Designing a Minibinder Against an SRPBCC Family Protein: Problems and Solutions

The target is an SRPBCC family protein from Mycobacteriales, and the sequence used may be only one domain of it. Proteins of this family share a fold built around a cavity that often holds greasy ligands. The binder is a minibinder of 65 residues. Every structure and every verdict on binding given here was calculated by a model; none was measured at the bench.

Target sequence: MGRRSSRPLVPVQSGRREDPATVWRALTEPDIVEQWLVRSVGLRPAEGTTFILEIPSDPPGEVSCEVINAVPAERFTHSYTDLRAPRPARWIVDWRLVPEGKGTRVVMTMSGFDAGDRKQMFARNAVERGYRNTLIPKLADAALALDV

Starting design: MTDAEFLAEMSRKHPSDWTPEELIRLQRIIDSDPLLWASFANLNLSPEDLEELERRLEEALERLR

Structure prediction before any mutation:
């Protein structure tokens, strides 16, 4: 049954040939993250630290993220708070990397969406489609380029 | 014109005045840059606008088939 978040985002999974350490770099290194997602400030995979995702909107947007869990090559969990929202919600992005043969199964979930807020539910649906159809494939391309 | 500049121009028009061509580009932004889209929608669109937009996007995509 529902709670503040009605449901986590449907997990988006992708099998990768790259090993978990290579995928971890693509998730956590700012220059690589910029290739598939956005520019960041202060991103490092250390629990309790904060980083900013820069949304290239007009005017520019900022998303504040707190690193909740950072287990190298296994799990990266961070909060996601859009500072421009009139009533900012705190969403949670959870990345899990599961070894699969010589490669990696990448699982992403995003949660914390308020089911009573139509805008948040719209954002949830857009995030699911965008990650599944575009961002996860771009992450895969970025990781593959590292495994040259 | 960048996607951010395009969205800024869209924000200066009432959503009912957006053209089918603008809706097609908007759908590409929704698909390719969900964080940019979420920011724009949160700041510029009411829940009622979002419902109407979903209908109009579906219509525009049907024309492309």
């Amino acid at each position: 049954m529902g709670r503040r978040s009605s449901r986590p985002l449907v997990p988006v999974q992708s099998g990768r040939r790259e090993d978990p350490a290579t995928v971890w770099r693509a998730l956590t290194e700012p220059d690589i993250v910029e290739q598939w997602l956005v520019r960041s400030v202060g991103l490092r995979p250390a629990e309790g630290t904060t980083f900013i995702l820069e949304i290239p909107s007009d005017p520019p947007g900022e998303v504040s993220c707190e690193v909740i869990n950072a287990v190298p090559a296994e799990r990266f969990t961070h909060s996601y708070t859009d500072l421009r929202a009139p009533r900012p919600a705190r969403w949670i992005v959870d990345w899990r990397l599961v070894p699969e043969g010589k490669g990696t199964r990448v699982v992403m979930t995003m949660s914390g969406f308020d089911a009573g807020d139509r805008k948040q539910m719209f954002a949830r649906n857009a995030v699911e489609r965008g990650y599944r159809n575009t961002l996860i494939p771009k992450l895969a391309d970025a990781a593959l380029a590292l495994d040259v | 014109m960048t996607d951010a500049e395009f969205l800024a121009e869209m924000s200066r028009k009432h959503p009912s005045d957006w053209t089918p061509e603008e809706l097609i580009r908007l759908q590409r932004i929704i698909d390719s840059d969900p964080l940019l889209w979420a920011s724009f929608a949160n700041l510029n669109l009411s829940p009622e606008d979002l419902e109407e937009l979903e209908r109009r996007l579906e219509e525009a995509l049907e024309r492309l088939r």

The starting design is a small bundle of four helices, and it is modelled against a helical stretch of the target running from Arg118 to Leu135, together with nearby strands and loops. Binder helix 3 supplies much of the contact. Its Leu35 sits against target Leu37, Ile55 and Tyr80, its Trp37 against Phe122, and its Pro34 against Gly130 and Leu135. Helix 4 adds Leu50, against Lys119 and Phe122, and Glu54, which pairs with Arg118. Ala4 and Ala8 of helix 1 touch the loop at Ser57 and Asp58. The backbones of Asp31, Asn42 and Leu45 hydrogen-bond to Thr134, Lys119 and Lys119 respectively. In each problem below, the parent sequence is the best design so far.

1. Problem: Is this binder a worse binder after L45Y + E54D, one edit in the loop before helix 4 and one within that helix, than the parent sequence is? Solution: Yes, it is predicted to bind worse, so the parent sequence stays. In the parent, the backbone of Leu45 hydrogen-bonds to target Lys119, while Glu54 forms a salt bridge with Arg118 and rests on Phe122. The model cannot place the variant with confidence. Tyrosine is much bulkier than leucine, and aspartate is shorter than glutamate, but the pair does not show which change matters.

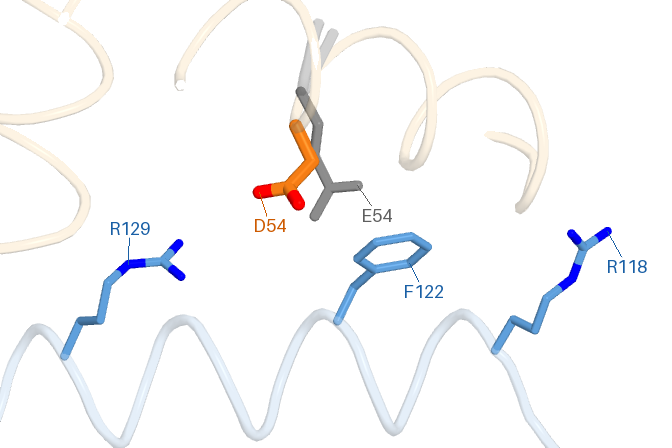
E54D in close-up, with the old side chain in gray, the new one in orange and target residues Arg118, Phe122 and Arg129 in blue. Each close-up shows one of several predicted models, with close polar atoms joined by dashes; the description keeps to bonds found in a majority of the models.

2. Problem: Is the D31M + L45G + E54V variant, edited at the end of helix 2, in the loop and in helix 4, worse at binding the target than the parent sequence? Solution: Yes, it is worse by prediction, and the parent sequence is kept. Asp31 and Leu45 both use their backbones to hydrogen-bond, to target Thr134 and Lys119, and Glu54 pairs with Arg118. No reliable placement emerges for the variant. Two of the three edits remove a negative charge near a target surface rich in arginine, which may contribute, though the edits cannot be separated.

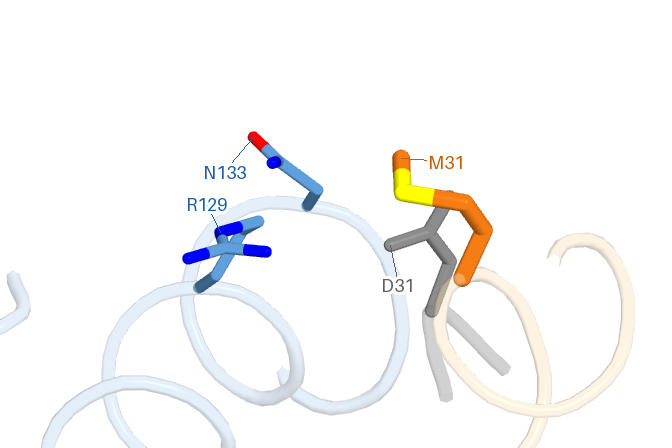
D31M in close-up, with target residues Arg129 and Asn133.

3. Problem: Is complex formation with the target favoured or disfavoured by A4M + L35V, in helices 1 and 3? Solution: Disfavoured, according to the model, and the parent sequence remains. Ala4 touches target Ser57, and Leu35 fills a nonpolar patch made by Leu37, Ile55 and Tyr80. With both edits the predicted interface is no longer dependable. Valine is smaller than leucine and may fill that patch less well, but methionine at position 4 could equally be responsible.

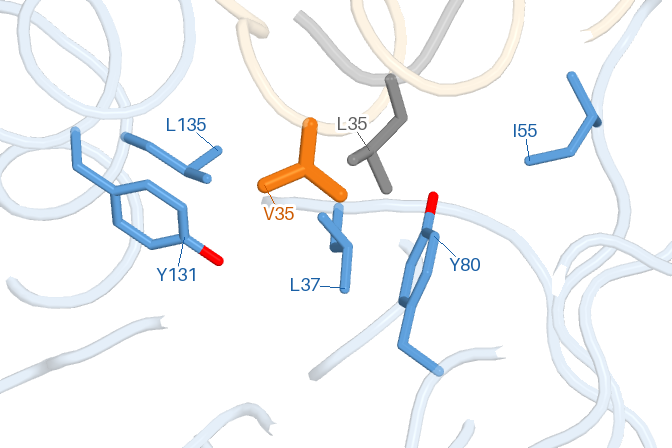
L35V in close-up, with target residues Leu37, Ile55, Tyr80, Tyr131 and Leu135.

4. Problem: Might the S39R variant, edited in helix 3, be expected to bind the target more poorly? Solution: No; predicted binding is about the same, so the parent sequence is not replaced. Ser39 makes only slight contact with target Ile55, Ser57, Asp82 and Arg84. Arg39 does more: it lies against Ile55 and Gly61, hydrogen-bonds to Ser57 and forms a salt bridge with Asp82. Meanwhile Asn42 loses its contact with Ala85, and Leu43 its contact with Arg84. The gains and losses probably offset each other.

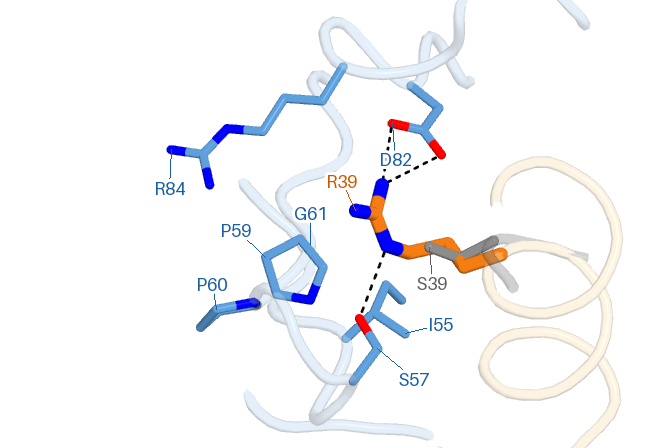
S39R in close-up, with target residues Ile55, Ser57, Pro59, Pro60, Gly61, Asp82 and Arg84.

5. Problem: Is this binder a worse binder after D31H, at the end of helix 2, than the parent sequence is? Solution: Yes, the model expects it to bind worse, and the parent sequence carries on. The contact seen for Asp31 is a hydrogen bond from its backbone to target Thr134. Histidine has the same backbone, so that bond alone does not explain the result, and the variant has no trustworthy pose to consult. A plausible inference is that a negative charge is useful here, close to target Arg129.

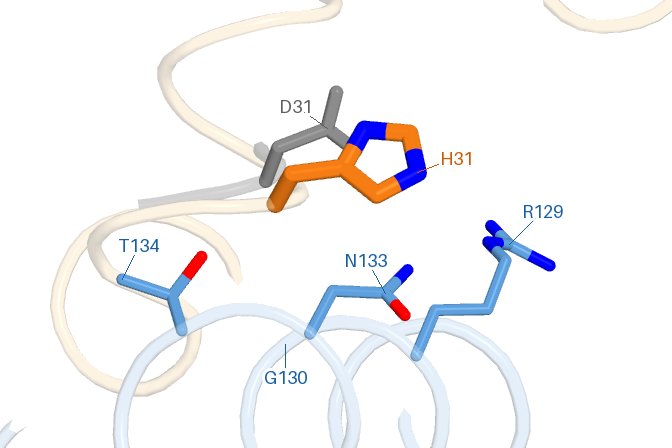
D31H in close-up, with target residues Arg129, Gly130, Asn133 and Thr134.

6. Problem: Is the S39D variant, edited in helix 3, worse at binding the target than the parent sequence? Solution: Yes, it is computed to be worse, and the parent sequence stands. Ser39 has only light contact with its surroundings, which include both target Asp82 and target Arg84. The model does not settle on a pose for Asp39. Repulsion between the new negative charge and Asp82 is a likely reason, in keeping with the salt bridge that arginine makes to Asp82 from this same position.

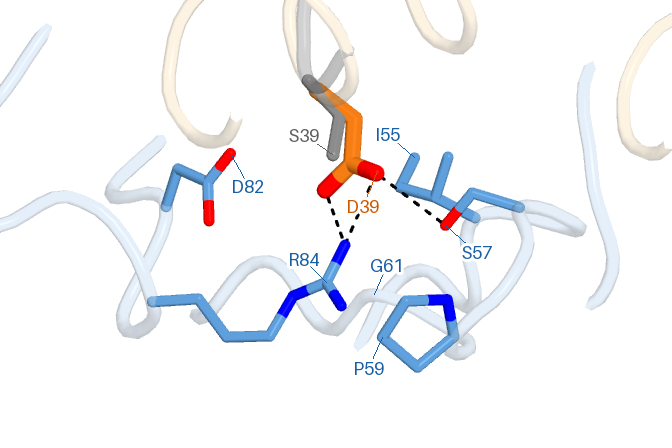
S39D in close-up, with target residues Ile55, Ser57, Pro59, Gly61, Asp82 and Arg84.

7. Problem: Is complex formation with the target favoured or disfavoured by A4M, in helix 1? Solution: Disfavoured, by prediction; the parent sequence is retained. Ala4 is a small residue resting on target Ser57, and the longer methionine leaves the model without a firm interface. It may simply be too large for the space beside the loop. This edit alone is enough to lower the predicted binding, so the earlier loss with A4M + L35V says little about L35V.

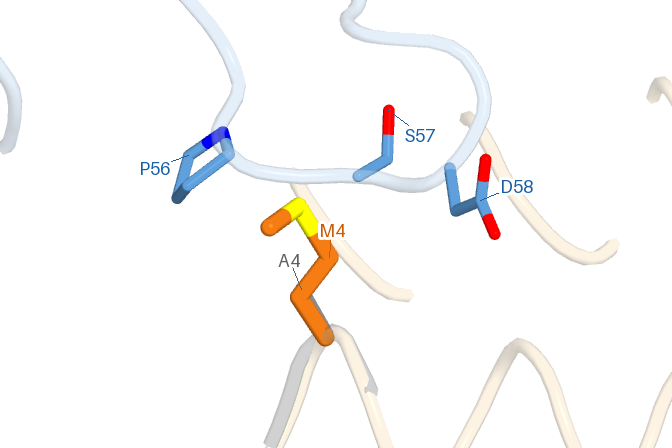
A4M in close-up, with target residues Pro56, Ser57 and Asp58.

8. Problem: Might the P34K + L36Y + L50F variant, edited twice in helix 3 and once in helix 4, be expected to bind the target more poorly? Solution: Yes, poorer binding is expected, and the parent sequence is unchanged. Pro34 lies on target Gly130 and Leu135, Leu36 on Ser57, and Leu50 on Lys119 and Phe122. None of the replacements has a confidently predicted contact. The lysine puts a charge where proline met a nonpolar leucine, a probable handicap, but two larger aromatic side chains arrive with it and the blame cannot be divided.

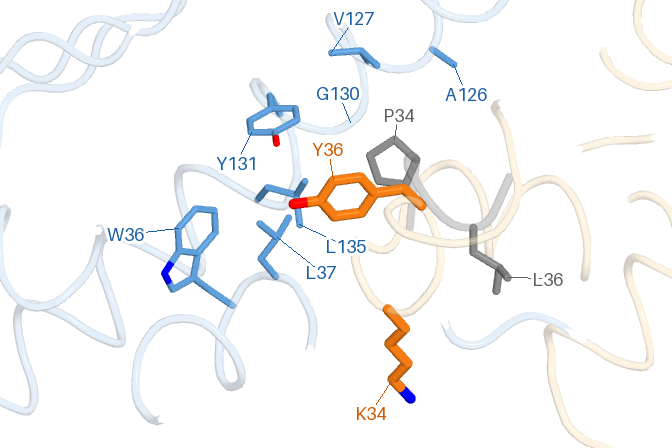
P34K and L36Y in close-up, the variant laid onto the earlier design's pose, with target residues Trp36, Leu37, Ala126, Val127, Gly130, Tyr131 and Leu135.

9. Problem: Is this binder a worse binder after I30V + L35M + L50N, spread over helices 2, 3 and 4, than the parent sequence is? Solution: Yes, it is predicted to bind worse, leaving the parent sequence in place. Ile30 only grazes target Arg129, whereas Leu35 sits on Leu37, Ile55 and Tyr80, and Leu50 on Lys119 and Phe122. The variant's interface is too uncertain to read. Polar asparagine is a poor match for Phe122 and may be part of the cause, but no edit is tested alone here.

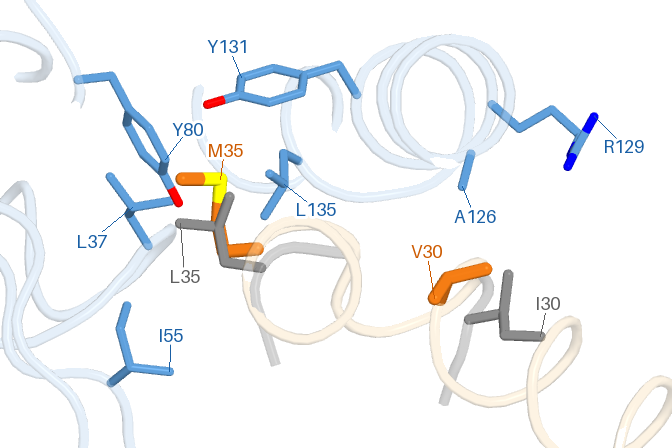
I30V and L35M in close-up, with target residues Leu37, Ile55, Ala126, Arg129, Tyr80, Tyr131 and Leu135.

10. Problem: Is the L35F variant, edited in helix 3, worse at binding the target than the parent sequence? Solution: Yes, the model ranks it worse, and the parent sequence holds. Leu35 contacts target Leu37, Ile55 and Tyr80. Phenylalanine is also nonpolar, so greasiness is not what is lost; its larger, rigid ring may not fit the space that leucine fills. The variant has no well-defined pose to confirm this.

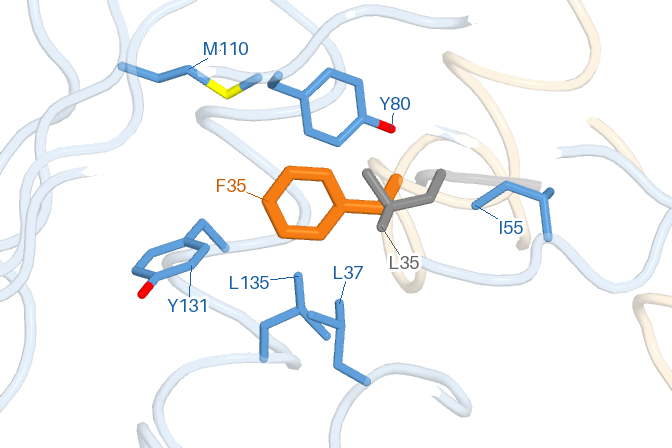
L35F in close-up, with target residues Leu37, Ile55, Tyr80, Met110, Tyr131 and Leu135.

11. Problem: Is complex formation with the target favoured or disfavoured by L35F + P47R, in helix 3 and at the start of helix 4? Solution: Disfavoured, as far as the model can tell, and the parent sequence is kept. Leu35 fills the patch at target Leu37, Ile55 and Tyr80, and Pro47 rests on Arg118. The prediction for the variant is again unsettled. L35F already lowers predicted binding by itself; an arginine facing Arg118 would add like charges, but its own effect is not isolated.

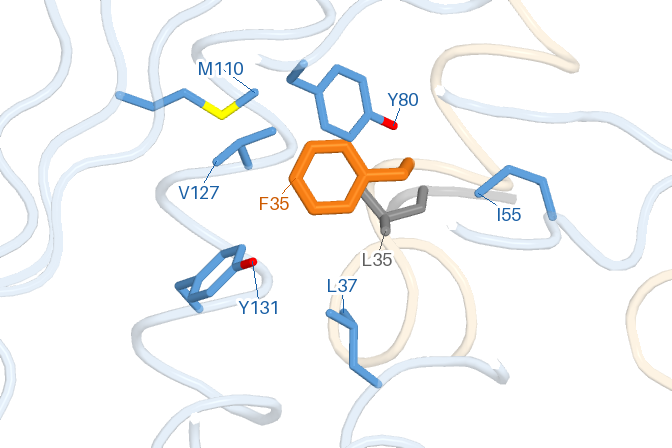
L35F in close-up, in the variant that also carries P47R, with target residues Leu37, Ile55, Tyr80, Met110, Val127 and Tyr131.

12. Problem: Might the N42M variant, edited in helix 3, be expected to bind the target more poorly? Solution: No; it should bind better, by prediction, and it becomes the new parent sequence. Asn42 touches target Ala85 and hydrogen-bonds to Lys119 through its backbone. Met42 keeps that backbone bond, gives up Ala85 and lies along Lys119 and Gln120 instead. The longer, nonpolar side chain probably covers more of the helix surface than asparagine could.

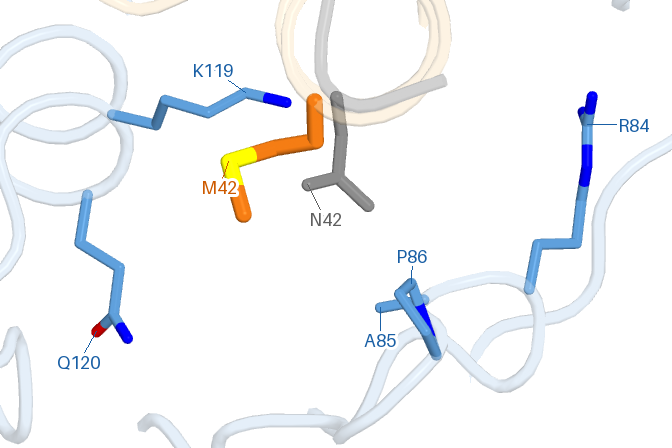
N42M in close-up, with target residues Arg84, Ala85, Pro86, Lys119 and Gln120.

13. Problem: Is this binder a worse binder after L43R + L50V, in helices 3 and 4, than the parent sequence is? Solution: No, it is predicted to bind better, and it takes over as the parent sequence. Arg43 still lies against target Arg84, despite the like charges. Val50 keeps Lys119 and Phe122 and adds Arg118. Elsewhere, Ile30 gains Ala126 and Arg129, and Asp31 forms a salt bridge with Arg129, while Pro47, Glu48 and Glu51 lose contacts with Arg118. The gain may come from this wider rearrangement; neither edit can claim it alone.

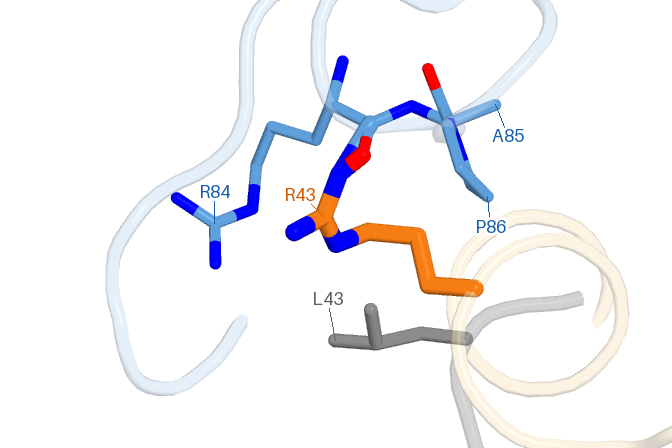
L43R in close-up, with target residues Arg84, Ala85 and Pro86.

14. Problem: Is the A4Q + R43E + L53Q variant, edited in helices 1, 3 and 4, worse at binding the target than the parent sequence? Solution: Yes, it is far worse by prediction, and the parent sequence stays. Ala4 sits on target Ser57, Arg43 on Arg84, and Leu53 on Phe122. The variant has no pose worth trusting. Glu43 should suit Arg84 by charge, so the cause may lie elsewhere, perhaps in polar glutamine replacing leucine at Phe122, but the three edits are not separated.

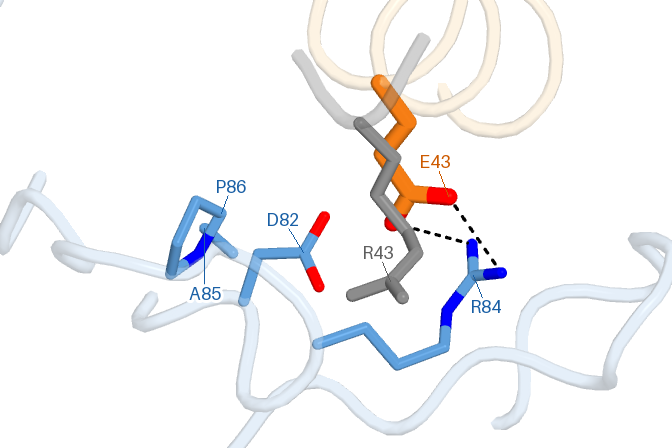
R43E in close-up, with target residues Asp82, Arg84, Ala85 and Pro86.

15. Problem: Is complex formation with the target favoured or disfavoured by S32T + A41S, in helices 2 and 3? Solution: Favoured, the model predicts, and the variant becomes the parent sequence. The contacts barely account for it. Thr32 brushes target Thr134 and now Leu135, and Ser41 stays at the edge of Lys119 just as alanine did. Pro34 gains Tyr131, while Met42 loses Trp91. Both edits are small, and the reason for the improvement remains open.

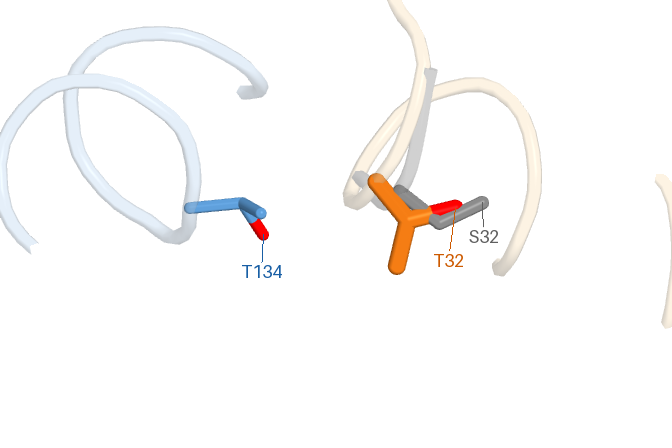
S32T in close-up, with target residue Thr134.

16. Problem: Might the Q27L + E52I + L61D variant, edited in helix 2 and twice in helix 4, be expected to bind the target more poorly? Solution: No; better binding is expected, and this is the next parent sequence. Gln27 gives up a hydrogen bond to target Arg129, which Leu27 only skims, while Asp61 gains a salt bridge with that same arginine. Position 52 has no steady target contact before or after. Trp37 also reaches Ala126, Ser41 reaches Phe122, and Met42 reaches Ala123. Opposite charges at Arg129 probably help, though the edits come as a set.

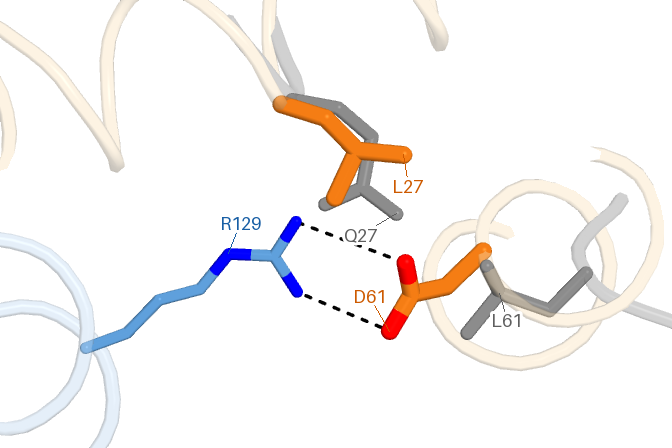
Q27L and L61D in close-up, with target residue Arg129.

17. Problem: Is this binder a worse binder after D33Q + W37F + E54G, in the loop before helix 3 and in helices 3 and 4, than the parent sequence is? Solution: No, it is predicted to bind far better, and it becomes the parent sequence. Phe37 keeps both of tryptophan's partners, target Phe122 and Ala126, with a smaller ring. Gln33 just reaches Pro56. Gly54 loses the salt bridge with Arg118 and most of the contact with Phe122, while Pro47 regains Arg118. The contacts do not explain so large a gain, nor show which edit brings it.

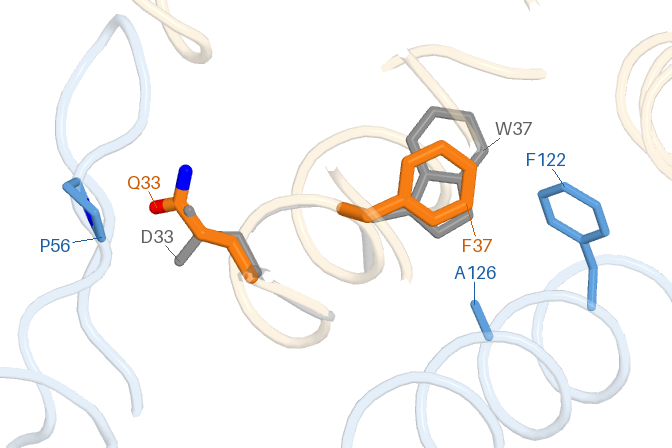
D33Q and W37F in close-up, with target residues Pro56, Phe122 and Ala126.

18. Problem: Is the L36N + L53Q variant, edited in helices 3 and 4, worse at binding the target than the parent sequence? Solution: Yes, it is computed to be far worse, and the parent sequence is kept. Asn36 stays on target Ile55 and its side chain hydrogen-bonds to the backbone of Pro56, but contact with Ser57 goes. Gln53 has only a faint touch on Phe122, where Leu53 sat firmly, and the whole binder shifts in its predicted pose. Swapping two nonpolar side chains for polar ones is the likely fault, with the share of each unknown.

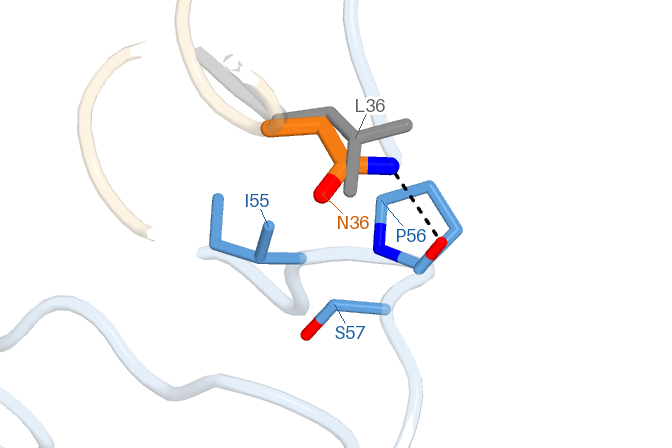
L36N in close-up, with target residues Ile55, Pro56 and Ser57.

The best design overall is therefore the D33Q + W37F + E54G variant, which also carries every edit adopted before it. It is predicted to bind far better than the starting design, with a confidently modelled interface.

Final design: MTDAEFLAEMSRKHPSDWTPEELIRLLRIIDTQPLLFASFSMRNLSPEDVEILGRRLEEADERLR

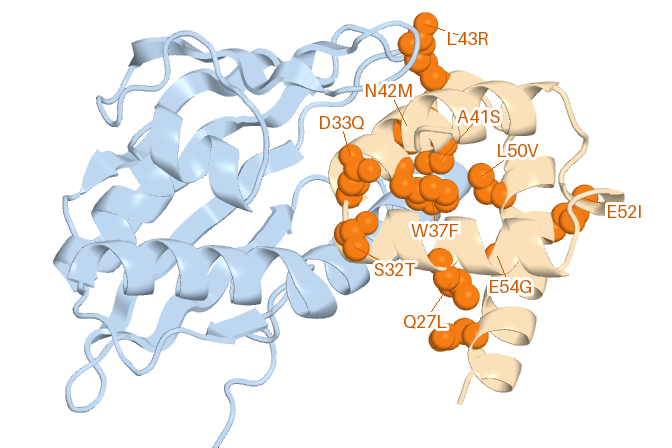
The whole final complex, with the target in pale blue, the binder in pale orange and the side chains that differ from the start as orange spheres.

What does this target want from a binder? The predictions favor a nonpolar core on helices 3 and 4. Leucine suits position 35, against target Leu37, Ile55, Tyr80 and Tyr131: phenylalanine there does worse alone, and valine and methionine fail only in company. Phe37, Val50 and Leu53 gather around target Phe122, and polar residues at 50 or 53 appear only in variants that lose. Leu36 and Pro34 are also best left nonpolar, on similarly shared evidence. Met42 is the clearest single gain, a long nonpolar side chain lying along the target helix.

Around that core, the predictions favor acidic side chains facing the target's arginines. In the final design Asp31 and Asp61 pair with Arg129, and Glu51 pairs with Arg118. Replacing Asp31 with histidine is harmful by itself, but Glu54 proves dispensable in the company of other edits. Near target Asp82, position 39 tolerates arginine and should not be aspartate. Position 4 should stay small, since methionine alone is harmful. Position 43 accepts arginine despite Arg84 close by, and the case against glutamate there is unproven. Leu45 is safest unchanged, its backbone holding Lys119, although its replacements were only tried alongside other edits.